Substitutions in a nanobody against a blue copper protein

The target was a blue (type 1) copper domain-containing protein from Hyphomicrobiales.

Target sequence: MRPYVLAACLTVMPLTAAYADAVEVVATPASASGEITEIAIKDMAYGPANVKVKRGTIVRWKNDDEVAHNVQLRGGPAKGWDKAQGPMLNKDESYALKFNEAGSYKYICTPHSIAMKGEVIVE

Starting nanobody, numbered sequentially along the chain: QVQLVESGGGLVQAGGSLRLSCAASGFNLKEKDLHWYRQAPGKEREWVAAIFGKGGDTHYADSVKGRFTISRDNAKNTVYLQMNSLKPEDTAVYYCNVVLKRRGGKIEAYWGQGTQVTVSS

The predicted pose of the binder on its target:
Amino acid sequence: MRPYVLAACLTVMPLTAAYADAVEVVATPASASGEITEIAIKDMAYGPANVKVKRGTIVRWKNDDEVAHNVQLRGGPAKGWDKAQGPMLNKDESYALKFNEAGSYKYICTPHSIAMKGEVIVE
Amino acid sequence: QVQLVESGGGLVQAGGSLRLSCAASGFNLKEKDLHWYRQAPGKEREWVAAIFGKGGDTHYADSVKGRFTISRDNAKNTVYLQMNSLKPEDTAVYYCNVVLKRRGGKIEAYWGQGTQVTVSS
Repeated sequence: MRPYVLAACLTVMPLTAAYADAVEVVATPASASGEITEIAIKDMAYGPANVKVKRGTIVRWKNDDEVAHNVQLRGGPAKGWDKAQGPMLNKDESYALKFNEAGSYKYICTPHSIAMKGEVIVE
Repeated sequence: QVQLVESGGGLVQAGGSLRLSCAASGFNLKEKDLHWYRQAPGKEREWVAAIFGKGGDTHYADSVKGRFTISRDNAKNTVYLQMNSLKPEDTAVYYCNVVLKRRGGKIEAYWGQGTQVTVSS
């Protein structure tokens, strides 16, 4: 029947992009917009090391050290996530994650894990 | 005295290979993380690769994945960077780096003096 055009449009949608992951990698960290919490990476440390944010907040790390650093999520809703280990950031490079699910997200710098730990608490 | 000494650089044609060495002294390489960085003329130093001391895991910058391999020989207290399929963009001074926790809890980064790699087209 020709009057049922509306039903055909709903059957083709790609679903993999429609669900929200607990955490999303922000593709263009430097130009991200919205609610952003900034964390500096300096002197082998995250500053601030502990932050509390609301769901949907973007957390953006910027490396101010000459030594490269990253962010590797180690717990919370991101446990077992295949993108939990972020890329190594050279000086002045940024990385950003959008946190959609409430929980405690502990993280480290992968090669400097003894000295460099942090936590994002999402409410 | 902590020292890192790089060697094995040189001139090579595009598509060629080189193996860099980083000889460590003044500390035991075993269970330490070693890193390679490079600095091209007029550019900031950039991270290239790492090998963890514990577990031996390796990590690479996207620009070198599949072409470079980092490895370690604990008996020689030396880390290697095997560089294959070299490109003109790989031309740089290559440095090795370690971060150590010293007596008193201070964390310090140590660098070698570098070795030049030049890739001609």

All structures and binding outcomes here came from computation, not measurement.

The first step combined H35→I in the binder's CDR1 with F52→S in CDR2. H35 had rested against target P111, and F52 against T110 and P111. The resulting complex was predicted to be looser than the starting one. I35 still met P111 and binder D33 gained contact with it, but S52 only grazed it, so lost packing may have contributed.

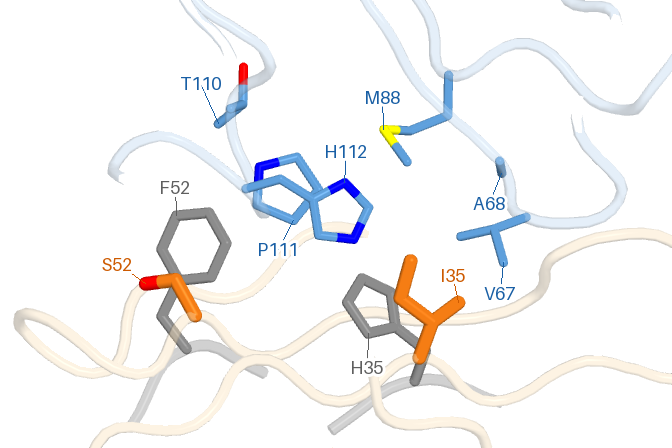
H35→I and F52→S near target T110, P111 and H112, with old side chains gray, new ones orange and target residues blue. The close-ups each come from a single predicted structure, whose polar contacts are dashed; some don't hold up in repeat predictions, and the text doesn't count them.

Step two paired H35→M with V99→L in CDR3, where valine had contacted target M44 and H112. With these in place, the binder was predicted to fall far short of the starting design. No reliable pose emerged, leaving the cause uncertain.

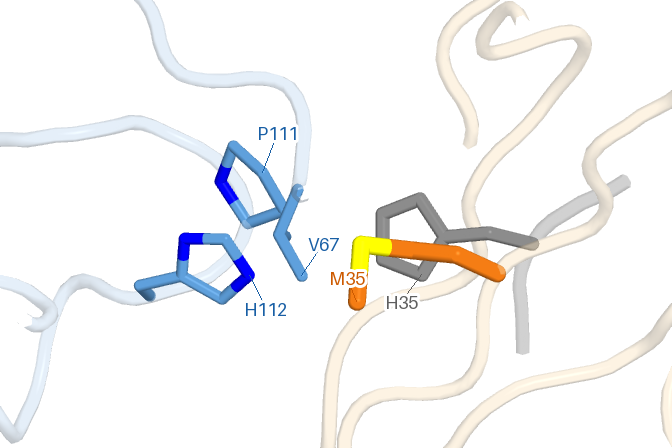
H35→M beside target V67, P111 and H112.

In step three, H35→Y and F52→Q altered the same two neighbors of target P111 as in step one. The modelled grip loosened. The binder could not be placed with confidence, though tyrosine may have been too bulky at position 35.

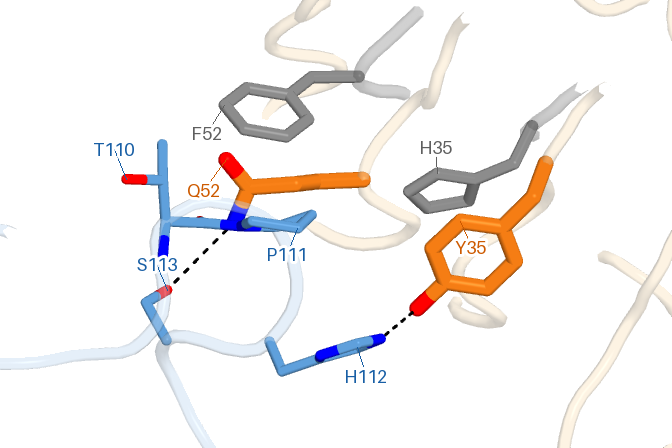
H35→Y and F52→Q near target T110, P111, H112 and S113.

Step four made H35→W and V99→N, replacing side chains that lay against target P111 and against M44 and H112. This pair greatly worsened predicted binding, and the pose was uncertain. A large ring at 35 or a polar amide beside methionine could each have been responsible.

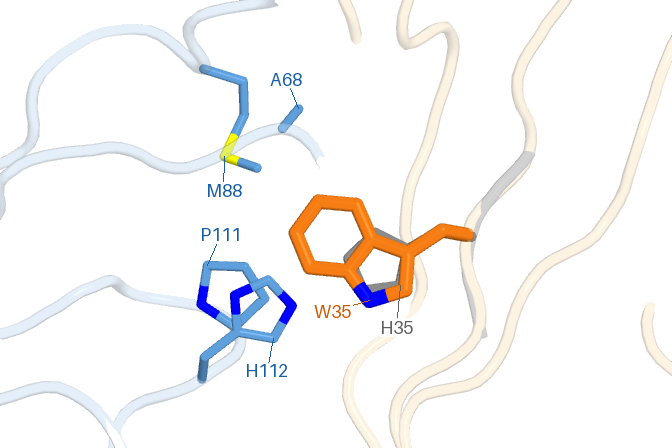
H35→W near target A68, M88, P111 and H112, with the variant laid onto the earlier design's pose.

Step five introduced D33→F in CDR1 and I107→Y in CDR3. The aspartate had only brushed target P111, while the isoleucine had touched M44. This binder outperformed the starting design in predicted binding and became the current lead. F33 packed against P111, and Y107 reached A115 as well as M44, although binder F52 lost its contacts. Aromatic rings plausibly covered these nonpolar residues better, but the two contributions could not be separated.

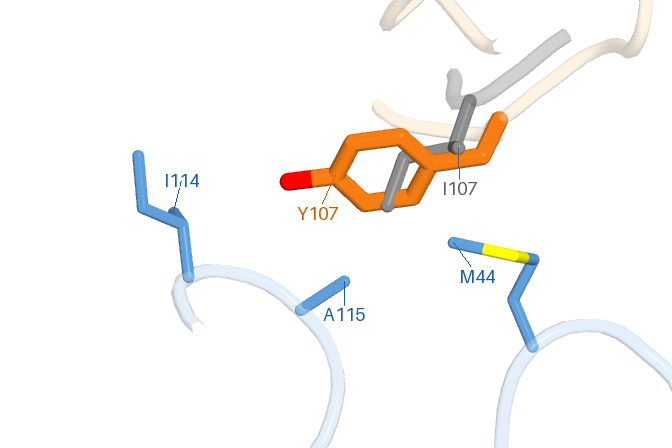
I107→Y beside target M44, I114 and A115.

Step six combined V99→Y with the reversion Y107→I. In the current lead, V99 lay against target M44 and V67, and Y107 against M44 and A115. The complex was predicted to be far looser and had no dependable pose. Since isoleucine at 107 had allowed a defined interface at the start, crowding by Y99 was the likelier cause.

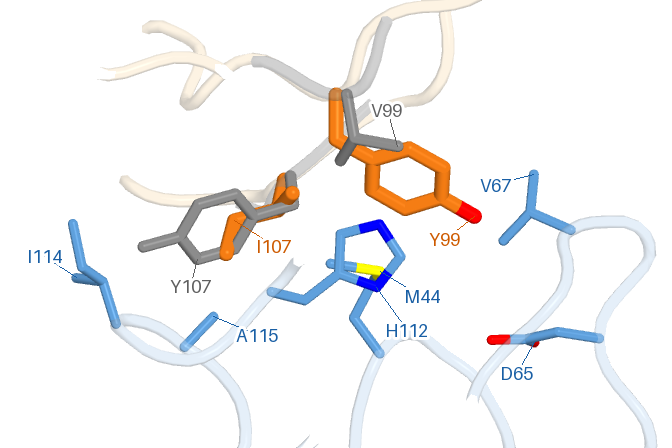
V99→Y and Y107→I near target M44, V67, H112 and A115.

Step seven made F33→I and Y107→W, at the positions covering target P111 and the M44 and A115 patch. With both in place, the binder roughly matched the current lead in predicted binding. I33 kept P111, W107 added I114, and binder F52 regained T110 and P111. Both sites seemed to accept other hydrophobic side chains, but the pair was not kept.

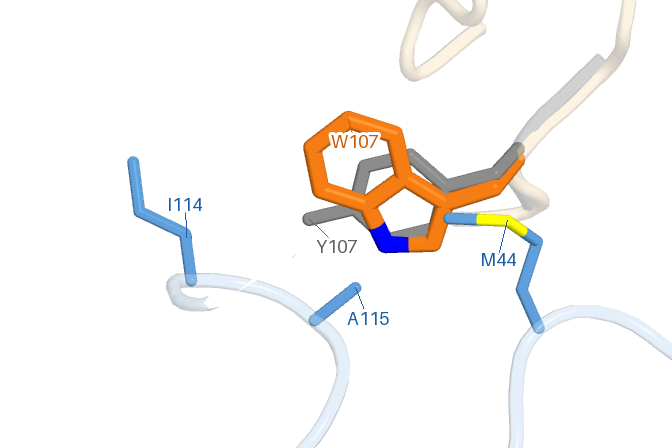
Y107→W beside target M44, I114 and A115.

In step eight, CDR3 was altered by N97→S and V99→A. N97 had skimmed target V67, and V99 had packed against M44 and V67. The predicted grip weakened greatly. Neither new residue held a steady contact, suggesting that the shorter side chains left this hydrophobic surface uncovered.

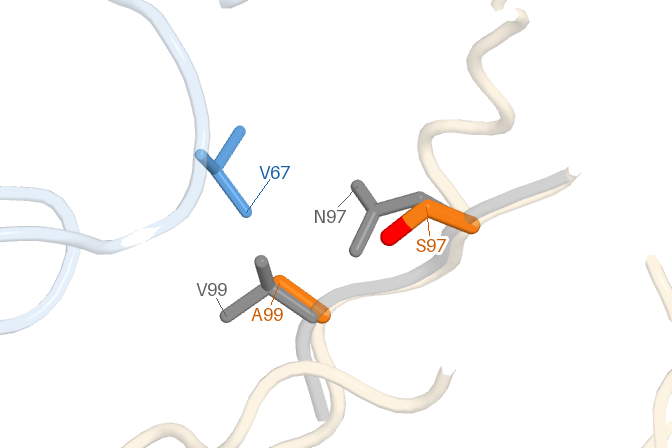
N97→S and V99→A near target V67, with the old binder laid onto the new pose.

Step nine paired H59→Y in CDR2 with Y107→G. H59 had hydrogen-bonded to target Q85 and touched T110, while Y107 covered M44 and A115. The pair left predicted binding about the same and was set aside. Y59 packed against Q85 and T110 without the hydrogen bond, and G107 hardly reached M44. New contacts from binder F33 to target T110 and binder K106 to target D43 may have compensated.

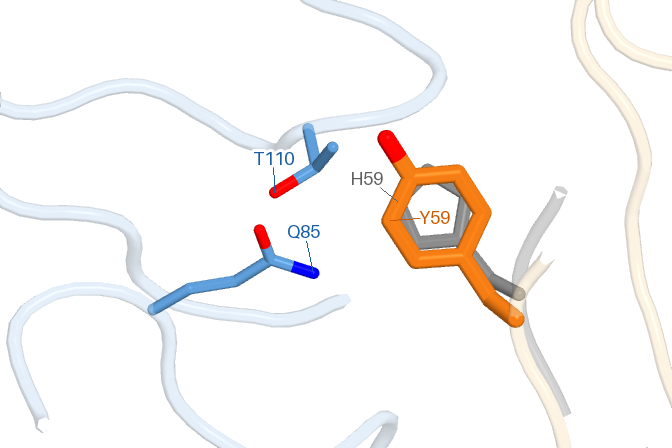
H59→Y beside target Q85 and T110.

Step ten introduced F33→M and N97→L, where the old residues had packed against target P111 and lightly touched V67, respectively. This binder underperformed the current lead in the prediction. Yet M33 met P111 and H112, L97 packed against V67, and binder F52 returned to P111. The contacts did not explain the loss.

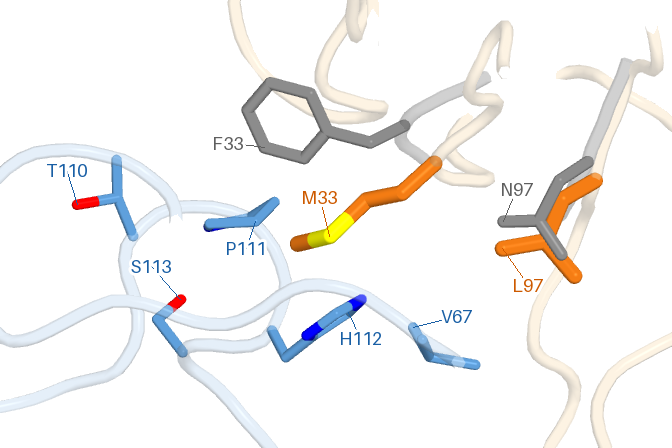
F33→M and N97→L near target V67, T110, P111 and H112.

Step eleven made V99→R and Y107→T, replacing two residues that shared target M44 and also touched V67 and A115, respectively. The complex was predicted to be much looser, with no trustworthy pose. A long, charged arginine probably suited this nonpolar patch poorly, though the threonine may also have mattered.

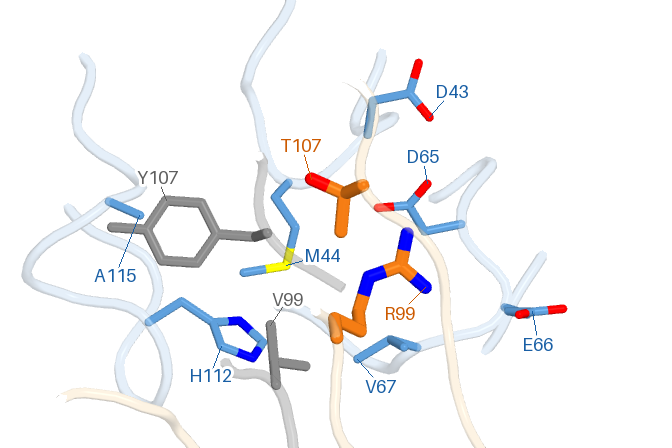
V99→R and Y107→T near target M44, E66, V67, H112 and A115.

Step twelve combined F52→Y in CDR2 with E108→K in CDR3. Neither old residue had a steady target contact in the current lead. With these in place, the binder was predicted to bind better, and it became the new lead. Neither Y52 nor K108 made a lasting contact either, so the gain had no direct explanation. The charge reversal might have suited acidic target residues such as D43 and E66, but that was conjecture.

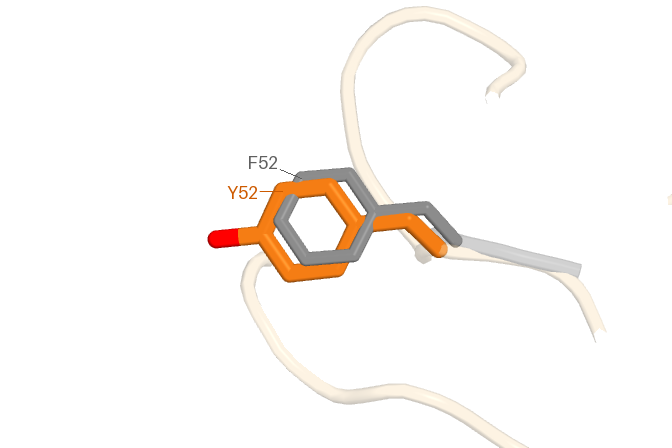
F52→Y, with no target residue close enough to be drawn.

In step thirteen, L100→I and G104→S altered two CDR3 residues that had no stable contact with the target. The modelled grip stayed about as it was, and the lead was unchanged. The new side chains also stayed clear, which probably explained the tolerance. Elsewhere, binder A109 met target E66, and binder H59 lost its hydrogen bond to Q85.

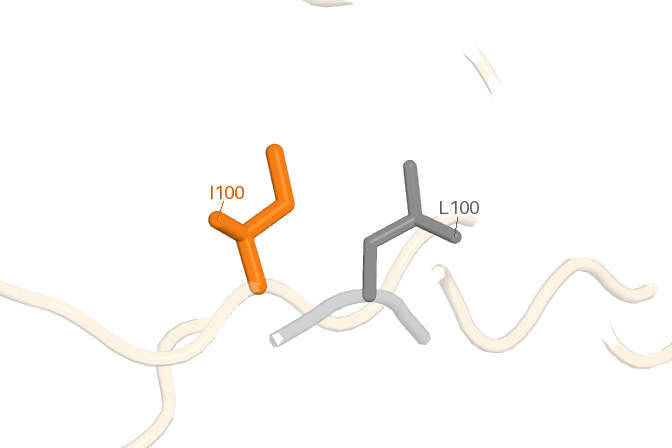
L100→I, with no target residue near enough to be drawn.

Step fourteen paired V99→I, at the contact with target M44 and V67, with L100→I, which lay off the interface. Predicted binding changed little, and the pair was not kept. I99 retained both partners, perhaps because isoleucine shares valine's branching near the backbone. Binder F33 shifted from P111 to M44, H112 and A115, while binder H35 lost P111 and binder W47 lost its backbone hydrogen bond to N90.

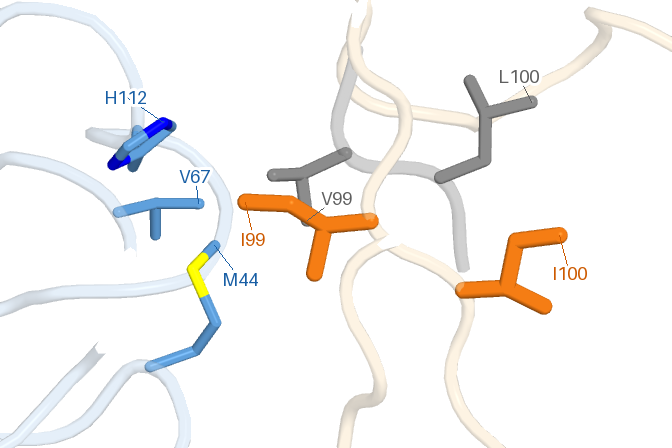
V99→I and L100→I, with target M44, V67 and H112.

Step fifteen again made V99→I at the M44 and V67 contact, now with R102→L at a CDR3 position without a steady partner. This binder about matched the current lead in predicted binding and did not replace it. I99 kept its contacts and L102 made no lasting ones. Binder F33 shifted as before, H35 again lost P111, and H59 lost its bond to Q85. Isoleucine apparently fitted with some rearrangement.

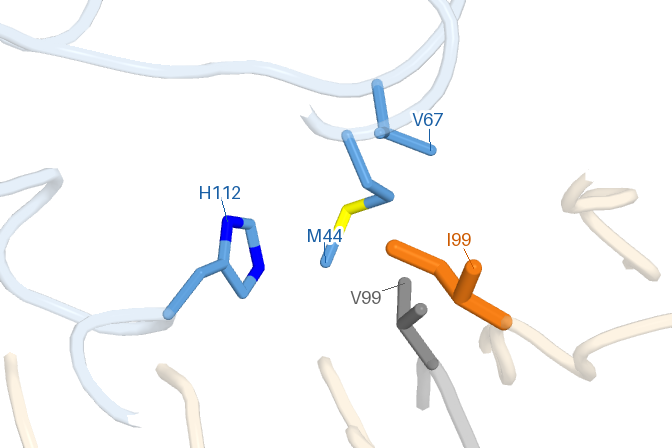
V99→I beside target M44, V67 and H112.

Step sixteen combined V99→I with K32→T in CDR1. The valine had touched target M44 and V67, while the lysine had no steady contact. The complex was predicted to be looser than with the current lead. I99 held both partners and T32 stayed clear. Binder H35 gained a hydrogen bond to target H112, and H59 lost its bond to Q85. That bond had been lost before without penalty, so the cause remained unclear.

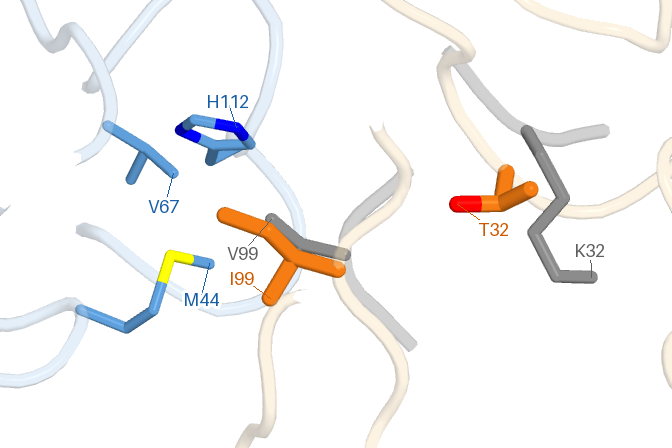
V99→I and K32→T, with target M44, V67 and H112.

Step seventeen paired K32→T, off the interface, with A109→P in CDR3, where alanine had just reached target V67. With these in place, the binder was predicted to roughly equal the current lead and was not kept. T32 again had no steady partner, and P109 packed against V67, which was evidently not enough for a net gain.

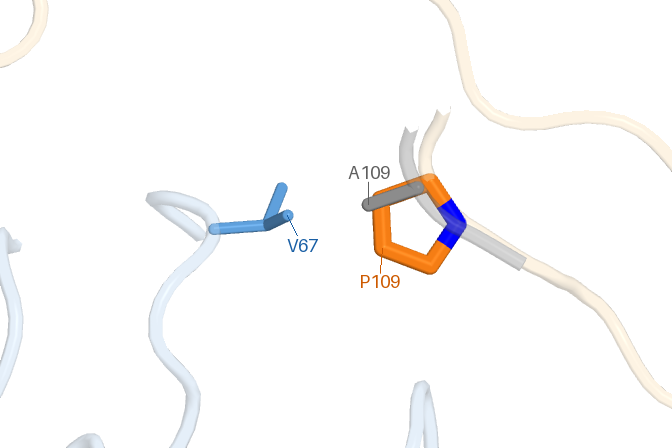
A109→P beside target V67.

The best design overall came from step twelve and carried D33→F, F52→Y, I107→Y and E108→K. It was predicted to bind far better than the starting nanobody, with a confidently modelled interface.

Final sequence: QVQLVESGGGLVQAGGSLRLSCAASGFNLKEKFLHWYRQAPGKEREWVAAIYGKGGDTHYADSVKGRFTISRDNAKNTVYLQMNSLKPEDTAVYYCNVVLKRRGGKYKAYWGQGTQVTVSS

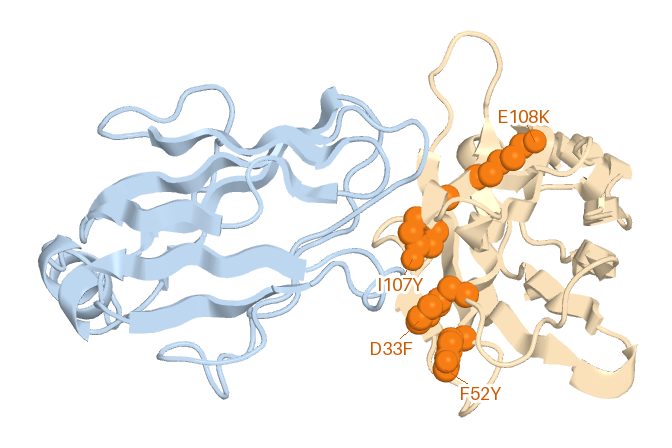
The final complex, with the target pale blue, the binder pale orange and side chains that differ from the start shown as orange spheres.

The predictions favored a binder that covered the target's nonpolar loop residues with well-sized side chains. Binder position 99, against target M44 and V67, appeared the most demanding. Valine suited it and isoleucine was usually tolerated, whereas alanine, leucine, asparagine, tyrosine and arginine all accompanied large predicted losses. Against target P111, the models favored keeping H35 and placing a hydrophobic residue such as phenylalanine at 33. An aromatic ring suited 107, over M44 and A115, although glycine was tolerated alongside H59→Y. Because substitutions came in pairs, these preferences were all inferences.

The binder's framework supplied further contacts and was never varied. Y37 packed against target A68 and hydrogen-bonded to its backbone, W47 covered A68 and M88 and made a backbone hydrogen bond to N90, and W111 lay against V67. In CDR2, H59 met Q85 and T110, though its hydrogen bond seemed dispensable. The predictions also favored Y52 with K108, despite their lack of steady contacts. They argued against replacing H35, against shrinking, greatly enlarging or adding polarity to position 99, and against assuming that extra contacts alone make a better binder.